The target is a DUF3892 domain-containing protein from Paraburkholderia, and the sequence used here may be just one domain of it.

Target sequence: MPRYQVTCITLTGGVRTHQHIATIGFSNGVRWTRQQGVDFLRLAGNSLYIADRQGTVEINVVNDIPPYLRTRADGRYTDNLLALPACGSEL

The binder is a nanobody of 116 residues, numbered sequentially along the chain rather than by an antibody scheme.

Starting design: QVQLVESGGGLVQPGGRLRLSCAASGFTFSDYFMQWYRQSPGTERELVAAILFDGGLTDYGDSVKGRFTISRDNAKTTVYLEMNSLKPEDTATYYCSAFGEGVQYWGRGTQVTVSS

The site on the target spans a helical face (Gln35, Gln36, Asp39, Phe40, Arg42), strand residues (Tyr4, Phe26, Val30, Trp32) and loop residues (Pro2, Asn28, Leu43, Asn46). At the start, the binder's CDR2 lies across the aromatic side chains, while CDR1 and CDR3 meet the helix and Leu43. All structures and binding outcomes here are computed, and none has been measured.

## Variant 1: Phe33Asn/Gly100Arg/Glu101Ser

The binder's Phe33, in CDR1, packs against target Phe40 and Leu43. In CDR3, Gly100 grazes target Asp39, and the backbone of Glu101 hydrogen-bonds to it. Together the edits are expected to reduce affinity, and the variant cannot be placed confidently on the target. Losing a ring from a hydrophobic contact is a plausible cause, though either CDR3 edit could contribute.

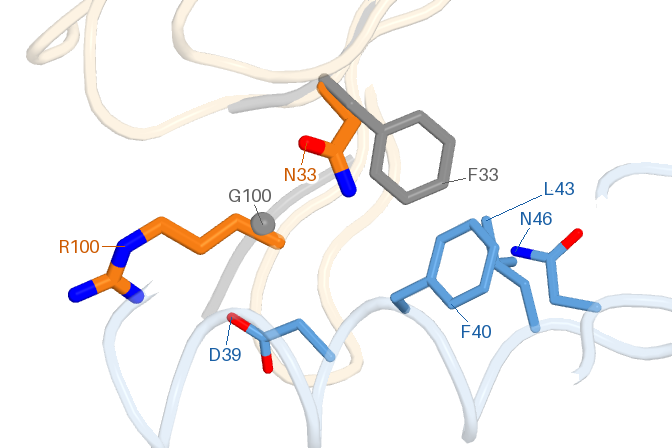
Phe33Asn and Gly100Arg, laid onto the earlier design's pose near target Asp39, Phe40 and Leu43, with old side chains in gray, new ones in orange and target residues in blue. The close-ups each come from a single predicted structure, whose polar contacts are dashed; the description keeps to bonds found in a majority of the models.

## Variant 2: Gly100Tyr

This edit puts a large ring on the CDR3 glycine that brushes target Asp39. It is expected to reduce affinity, with no reliable bound pose. Glycine may allow the loop shape that presents the neighbouring backbone to Asp39.

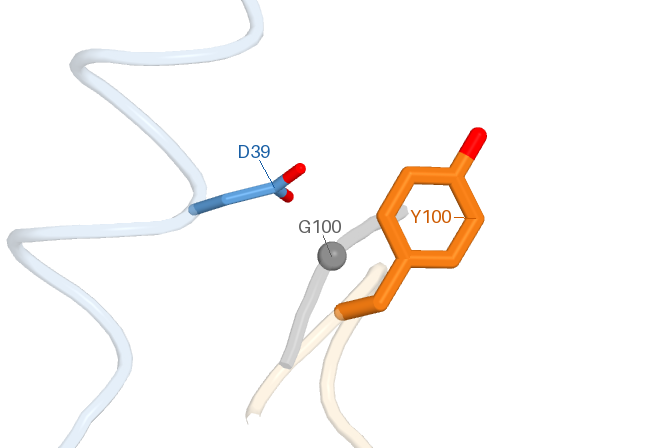
Gly100Tyr beside target Asp39.

## Variant 3: Leu57Ile

Leu57 of CDR2 rests against target Tyr4, Phe26 and Trp32. Isoleucine is expected to reduce affinity, and the modelled complex becomes uncertain. The two side chains are equally large and similarly greasy, so the likely issue is shape: isoleucine branches closer to the backbone and may fit these rings less well.

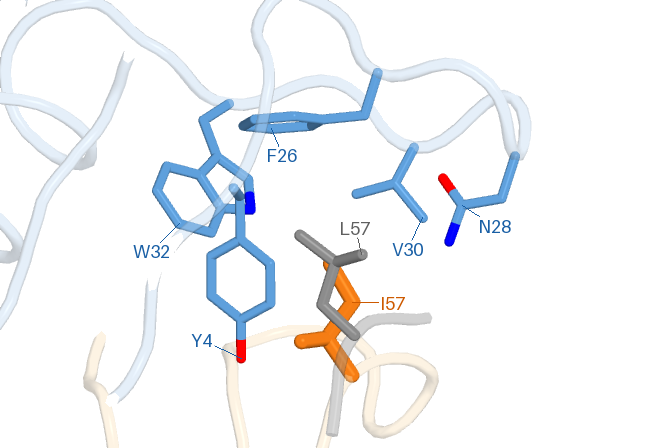
Leu57Ile with target Tyr4, Phe26 and Trp32.

## Variant 4: Leu52Ile

The same exchange is made at CDR2 Leu52, which contacts target Tyr4, Trp32 and Phe40. Reduced affinity is expected, and no convincing pose emerges. Branching near the backbone may draw bulk away from where these aromatic residues can use it.

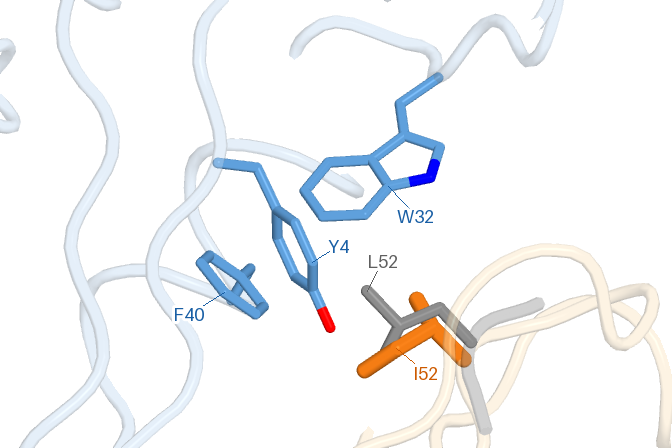
Leu52Ile with target Tyr4, Trp32 and Phe40.

## Variant 5: Phe53Trp/Asp59Val/Phe99Tyr

In CDR2, Phe53 leans on target Trp32 and Gln36, and Asp59 on target Pro2. Phe99 of CDR3 lies against target Asp39 and Leu43. The combination is expected to reduce affinity and leaves the binder's position in doubt. Two rings grow while a charge disappears, and their effects cannot be separated.

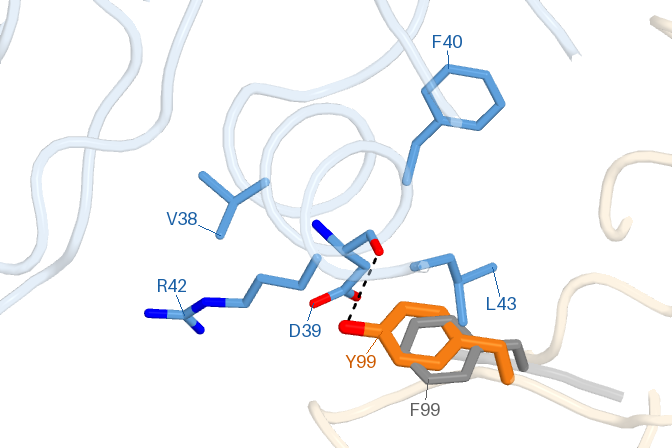
Phe99Tyr near target Asp39, Arg42 and Leu43.

## Variant 6: Gly56Leu

Gly56 of CDR2 makes a backbone hydrogen bond to target Asn28. With leucine here, the expectation is reduced affinity, and there is no dependable pose. Glycine can adopt backbone angles that strain other residues, and the turn may need them to reach Asn28.

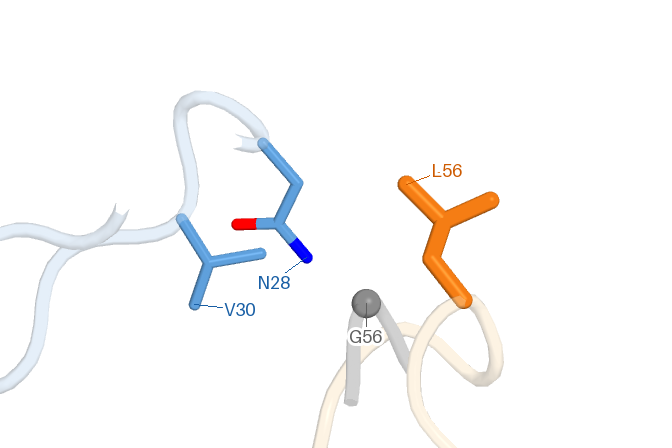
Gly56Leu near target Asn28 and Val30.

## Variant 7: Phe53Ser/Glu101Ser/Gly102Ser

Serine replaces the binder's Phe53, which covers target Trp32 and Gln36, along with Glu101 and Gly102, whose backbones bond to target Asp39. This set is expected to reduce affinity, and the docking is unresolved. Serine keeps the backbone groups, so lost ring packing or a reshaped CDR3 are the likelier explanations.

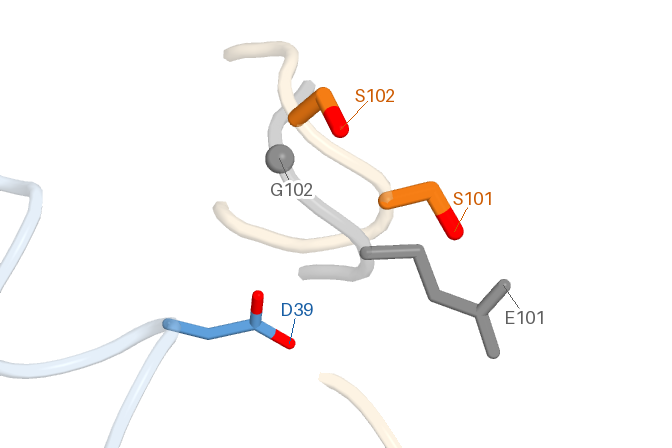
Glu101Ser and Gly102Ser, laid onto the earlier design's pose beside target Asp39.

## Variant 8: Asp31Tyr/Leu57Gln/Glu101Asn

Asp31 of CDR1 only skims target Gln36. Binder Leu57 sits among target Tyr4, Phe26 and Trp32, and Glu101 bonds to target Asp39 through its backbone. The variant is expected to reduce affinity and yields no trustworthy complex. A polar amide among aromatic rings makes Leu57Gln a reasonable suspect, but it is not tested alone.

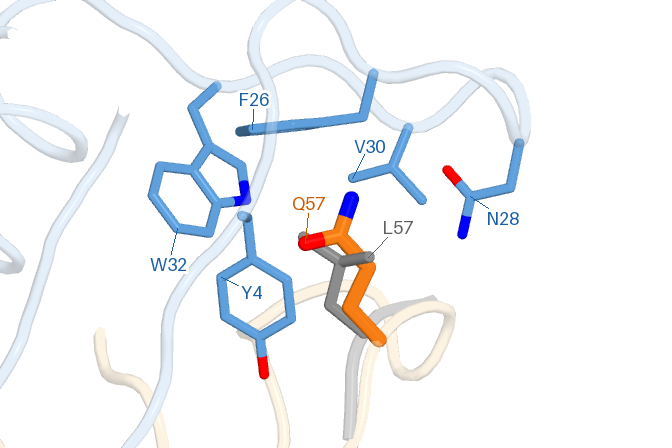
Leu57Gln, laid onto the earlier design's pose with target Tyr4, Phe26 and Trp32.

## Variant 9: Asp31Leu/Phe33Trp/Gly102Arg

These edits alter the binder's Asp31 at the edge of target Gln36, Phe33 against target Phe40 and Leu43, and Gly102 with its backbone bond to target Asp39. They are expected to reduce affinity, and no pose is well supported. Tryptophan may overfill its space, or arginine may disturb CDR3 despite the acidic residue nearby.

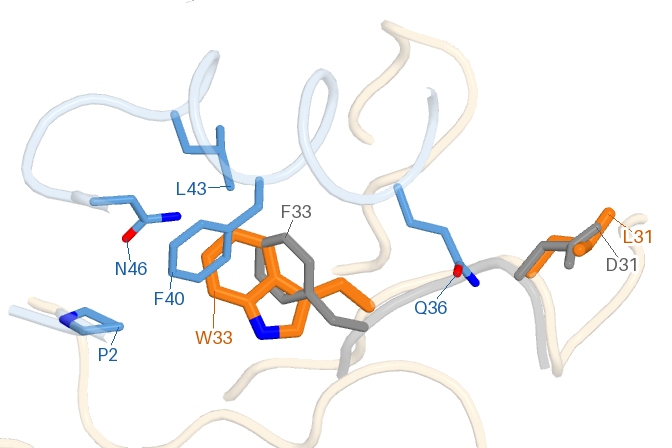
Phe33Trp and Asp31Leu near target Gln36, Phe40 and Leu43.

## Variant 10: Asp54Val

Asp54 of CDR2 has only a glancing contact with target Val30. Valine is expected to reduce affinity, leaving the bound arrangement unclear. So slight a contact does not explain this. Aspartate often stabilizes turns, and it may do so here.

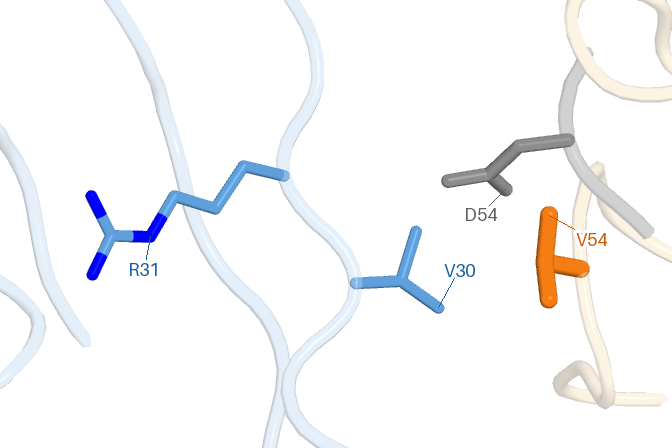
Asp54Val near target Val30 and Arg31.

## Variant 11: Phe53Asp

A small acid replaces the CDR2 ring that lies on target Trp32 and Gln36. The expected effect is reduced affinity, without a credible pose. Because this edit stands alone, it suggests that position 53 needs its ring, or at least tolerates a charge beside Trp32 poorly.

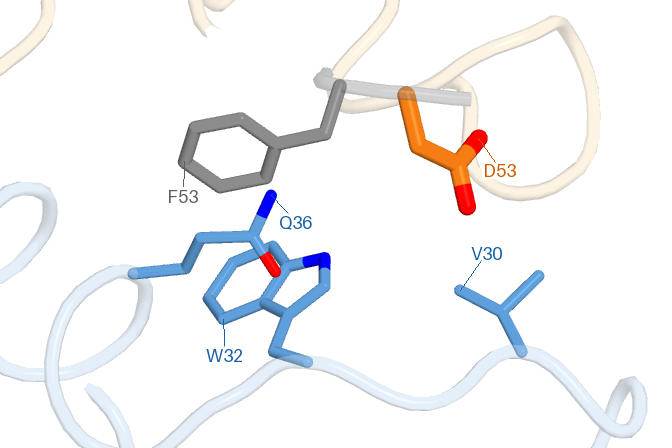
Phe53Asp with target Val30, Trp32 and Gln36.

## Variant 12: Phe33Asp/Phe53Asn/Asp54Lys

The binder's Phe33 contacts target Phe40 and Leu43, Phe53 contacts target Trp32 and Gln36, and Asp54 brushes target Val30. Changing all three is expected to reduce affinity, and the model finds no settled placement. Removing two rings probably strips away much hydrophobic packing, although the charge reversal at 54 may also matter.

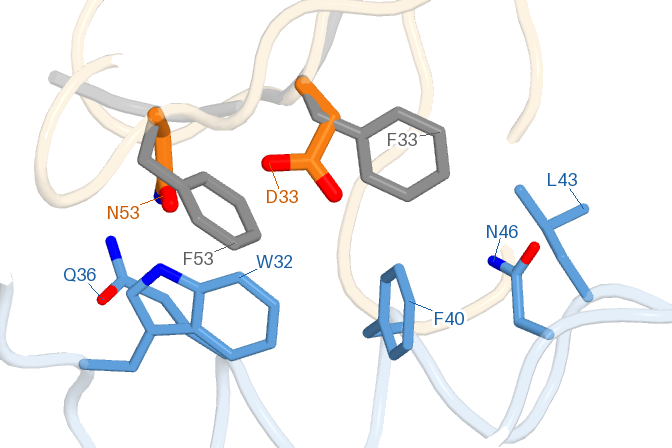
Phe33Asp and Phe53Asn, laid onto the earlier design's pose near target Trp32, Gln36, Phe40 and Leu43.

## Variant 13: Asp59Asn

Asp59 of CDR2 rests on target Pro2, and asparagine keeps its shape while removing its charge. The edit is expected to reduce affinity, and the pose is again uncertain. Packing alone does not account for that, which suggests that the carboxylate's charge or its ability to accept hydrogen bonds matters.

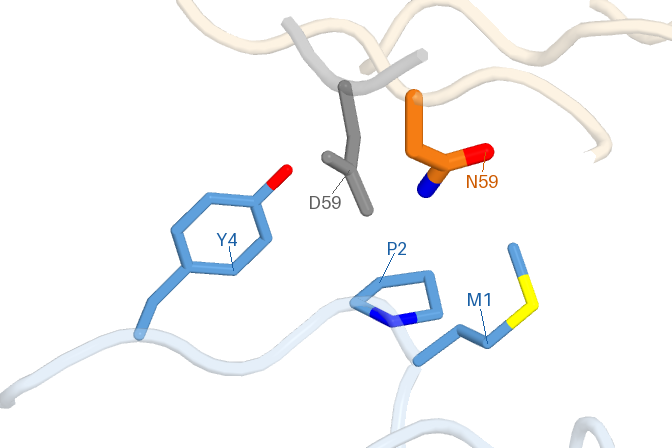
Asp59Asn near target Met1, Pro2 and Tyr4.

## Variant 14: Gly56Arg/Phe99Tyr/Glu101Asp

The backbones of binder Gly56 and Glu101 bond to target Asn28 and Asp39 respectively, while Phe99 packs against target Asp39 and Leu43. The edits are expected to reduce affinity, with no confidently modelled complex. Losing Gly56 could suffice, as Gly56Leu suggests, so little can be concluded about the other two. The starting design is still the best design so far.

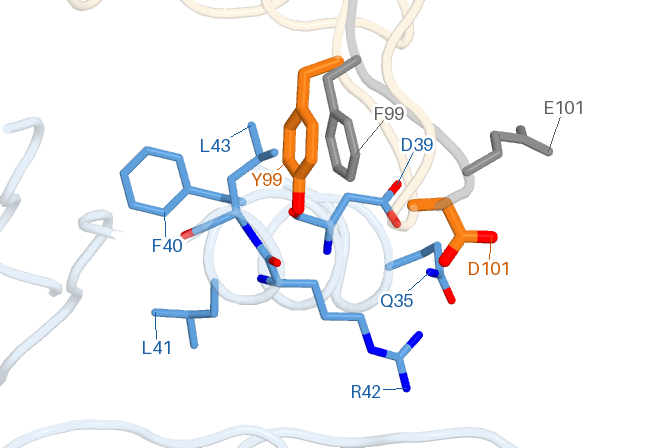
Phe99Tyr and Glu101Asp, laid onto the earlier design's pose near target Asp39, Arg42 and Leu43.

## Variant 15: Ser30Asn/Thr58Asn/Glu101His

Ser30 of CDR1 grazes target Gln36. Thr58 of CDR2 makes a backbone hydrogen bond to target Tyr4, and Glu101 makes one to target Asp39. This combination is expected to enhance affinity and becomes the best design so far.

Asn30 remains peripheral, Asn58 has only a faint contact with Tyr4, and His101 keeps the backbone bond, so the contacts do not explain the gain. Removing a negative charge near Asp39 might help, but serine and asparagine also did that in variants that fared worse. None of the three edits can take the credit alone.

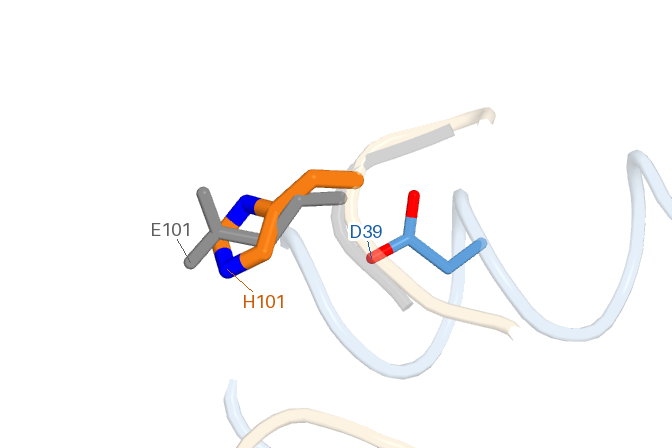
Glu101His beside target Asp39.

## Variant 16: Leu52Tyr

On the design carrying Ser30Asn/Thr58Asn/Glu101His, tyrosine replaces the CDR2 leucine that contacts target Tyr4, Trp32 and Phe40. It is expected to enhance affinity greatly and is carried forward.

Tyr52 packs against the same residues. Elsewhere, binder Asp59 gains a hydrogen bond to target Tyr4, and framework Leu47 picks up a contact with target Pro2, as it had at the start. A broad ring probably fills this aromatic cluster better than leucine or isoleucine, and may seat the surrounding interface more closely.

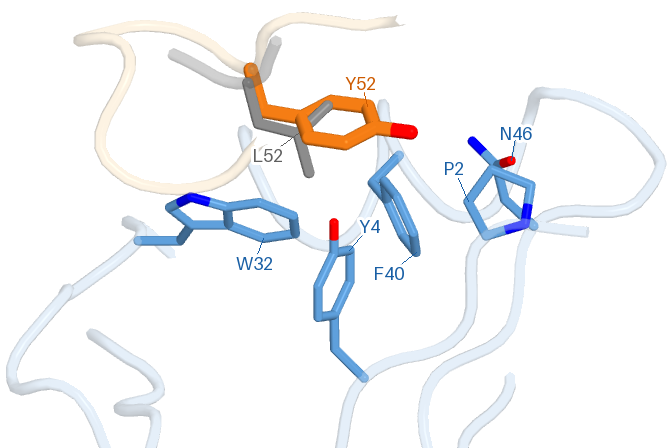
Leu52Tyr with target Tyr4, Trp32 and Phe40.

## Variant 17: Phe53Tyr

With Tyr52 in place, this edit adds a hydroxyl to the neighbouring ring, which lies on target Trp32 and Gln36. Enhanced affinity is expected, making this the best design so far.

Tyr53 preserves the packing and adds a hydrogen bond to the backbone of target Gln36. The likely advantage is a polar anchor gained without changing the ring. Aspartate, serine and asparagine gave up that ring, and tryptophan changed its shape.

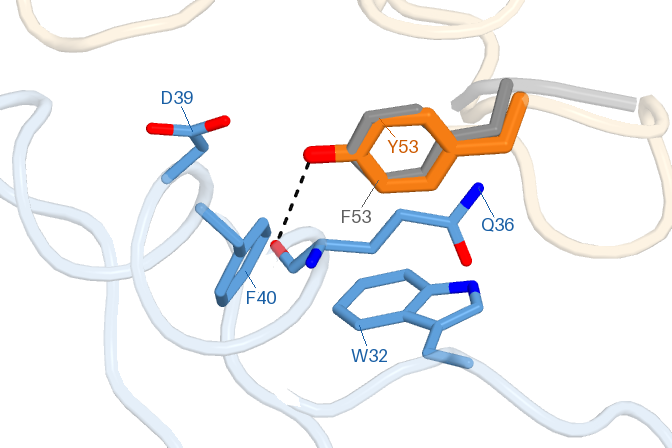
Phe53Tyr with target Trp32, Gln36 and Phe40.

## Variant 18: Gln35Arg

The binder's own Gln35, in CDR1, lightly touches target Leu43. Arginine here is expected to reduce affinity sharply and is not kept.

Arg35 packs against Leu43 and hydrogen-bonds to target Asn46, so the added contacts do not explain the loss. One possibility is that partly burying a long, charged side chain with no acidic partner costs more than those contacts return.

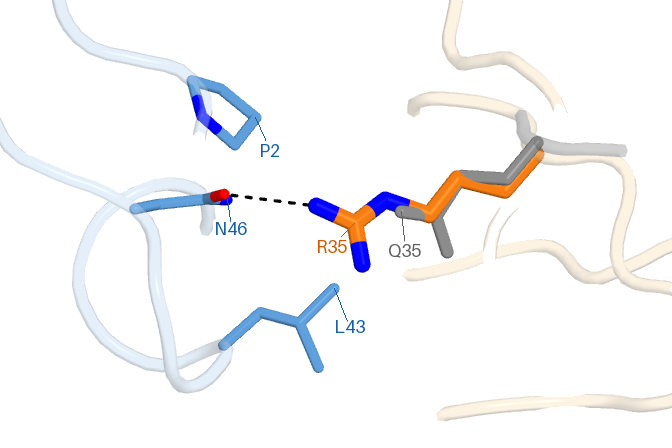
Gln35Arg in the binder, near target Leu43 and Asn46.

## Variant 19: Asp31Pro

In the best design so far, Asp31 of CDR1 just reaches target Asp39. Proline is expected to reduce affinity, and the edit is dropped.

Pro31 makes no lasting contact with the target. Binder Asp59 also stops packing against target Tyr4, and Phe99 against target Asp39. These distant losses suggest that proline reshapes CDR1 and shifts how the whole binder sits.

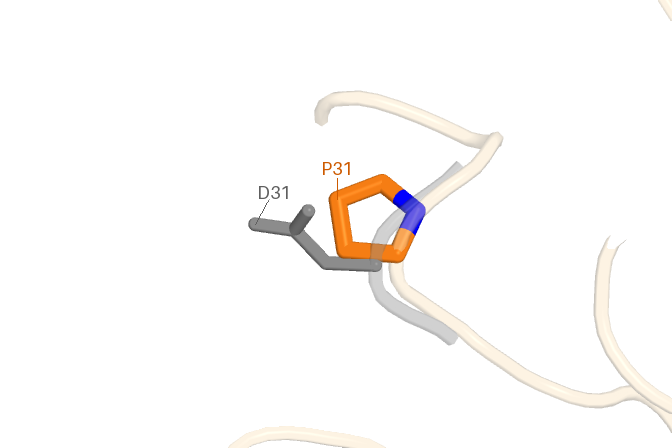
Asp31Pro, with no target residue close enough to be drawn.

## What the predictions favor

The overall best design is variant 17, which carries Ser30Asn/Leu52Tyr/Phe53Tyr/Thr58Asn/Glu101His. It is expected to enhance affinity greatly over the start, and its interface is modelled with confidence.

Final design: QVQLVESGGGLVQPGGRLRLSCAASGFTFNDYFMQWYRQSPGTERELVAAIYYDGGLNDYGDSVKGRFTISRDNAKTTVYLEMNSLKPEDTATYYCSAFGHGVQYWGRGTQVTVSS

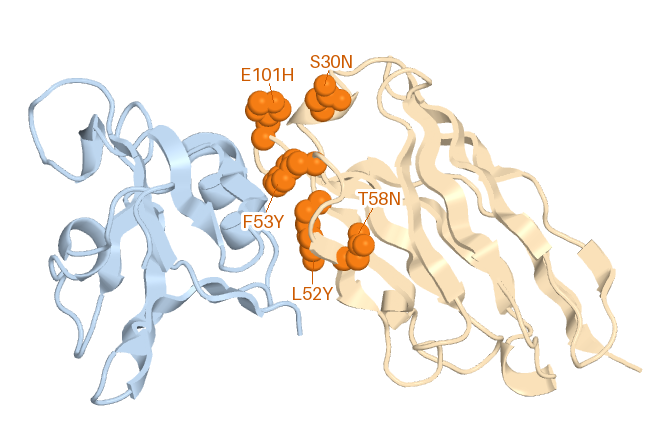
The whole final complex, with the target in pale blue, the binder in pale orange and side chains that differ from the start as orange spheres.

The predictions favor a CDR2 that fits the target's aromatic patch closely. Binder position 52 does best with tyrosine against target Tyr4, Trp32 and Phe40, the largest predicted gain from any single edit. Position 53 favors tyrosine too, with its ring on target Trp32 and its hydroxyl reaching the Gln36 backbone. Position 57 favors leucine, which in the final design contacts target Tyr4, Phe26, Val30 and Trp32.

Polar contacts surround this core. Binder Gly56 bonds through its backbone to target Asn28, and in the final model Asn58 does so to target Tyr4. Asp59 packs against target Pro2 and Tyr4 and hydrogen-bonds to the latter, and aspartate is preferred there over asparagine.

On the helical side, binder Phe33 covers target Phe40 and Leu43, Phe99 meets target Asp39, Arg42 and Leu43, and the His101 backbone holds Asp39. These three positions were only edited in combinations, so their residues are sensible defaults rather than established requirements.

The predictions disfavor isoleucine at binder positions 52 and 57, an acid at 53, valine at 54, bulky replacements for Gly56 or Gly100, proline at 31 and arginine at 35. They favor keeping the loop glycines and Asp54, matching the target's rings with well-shaped hydrophobic or aromatic side chains, and adding hydrogen bonds where that packing stays intact.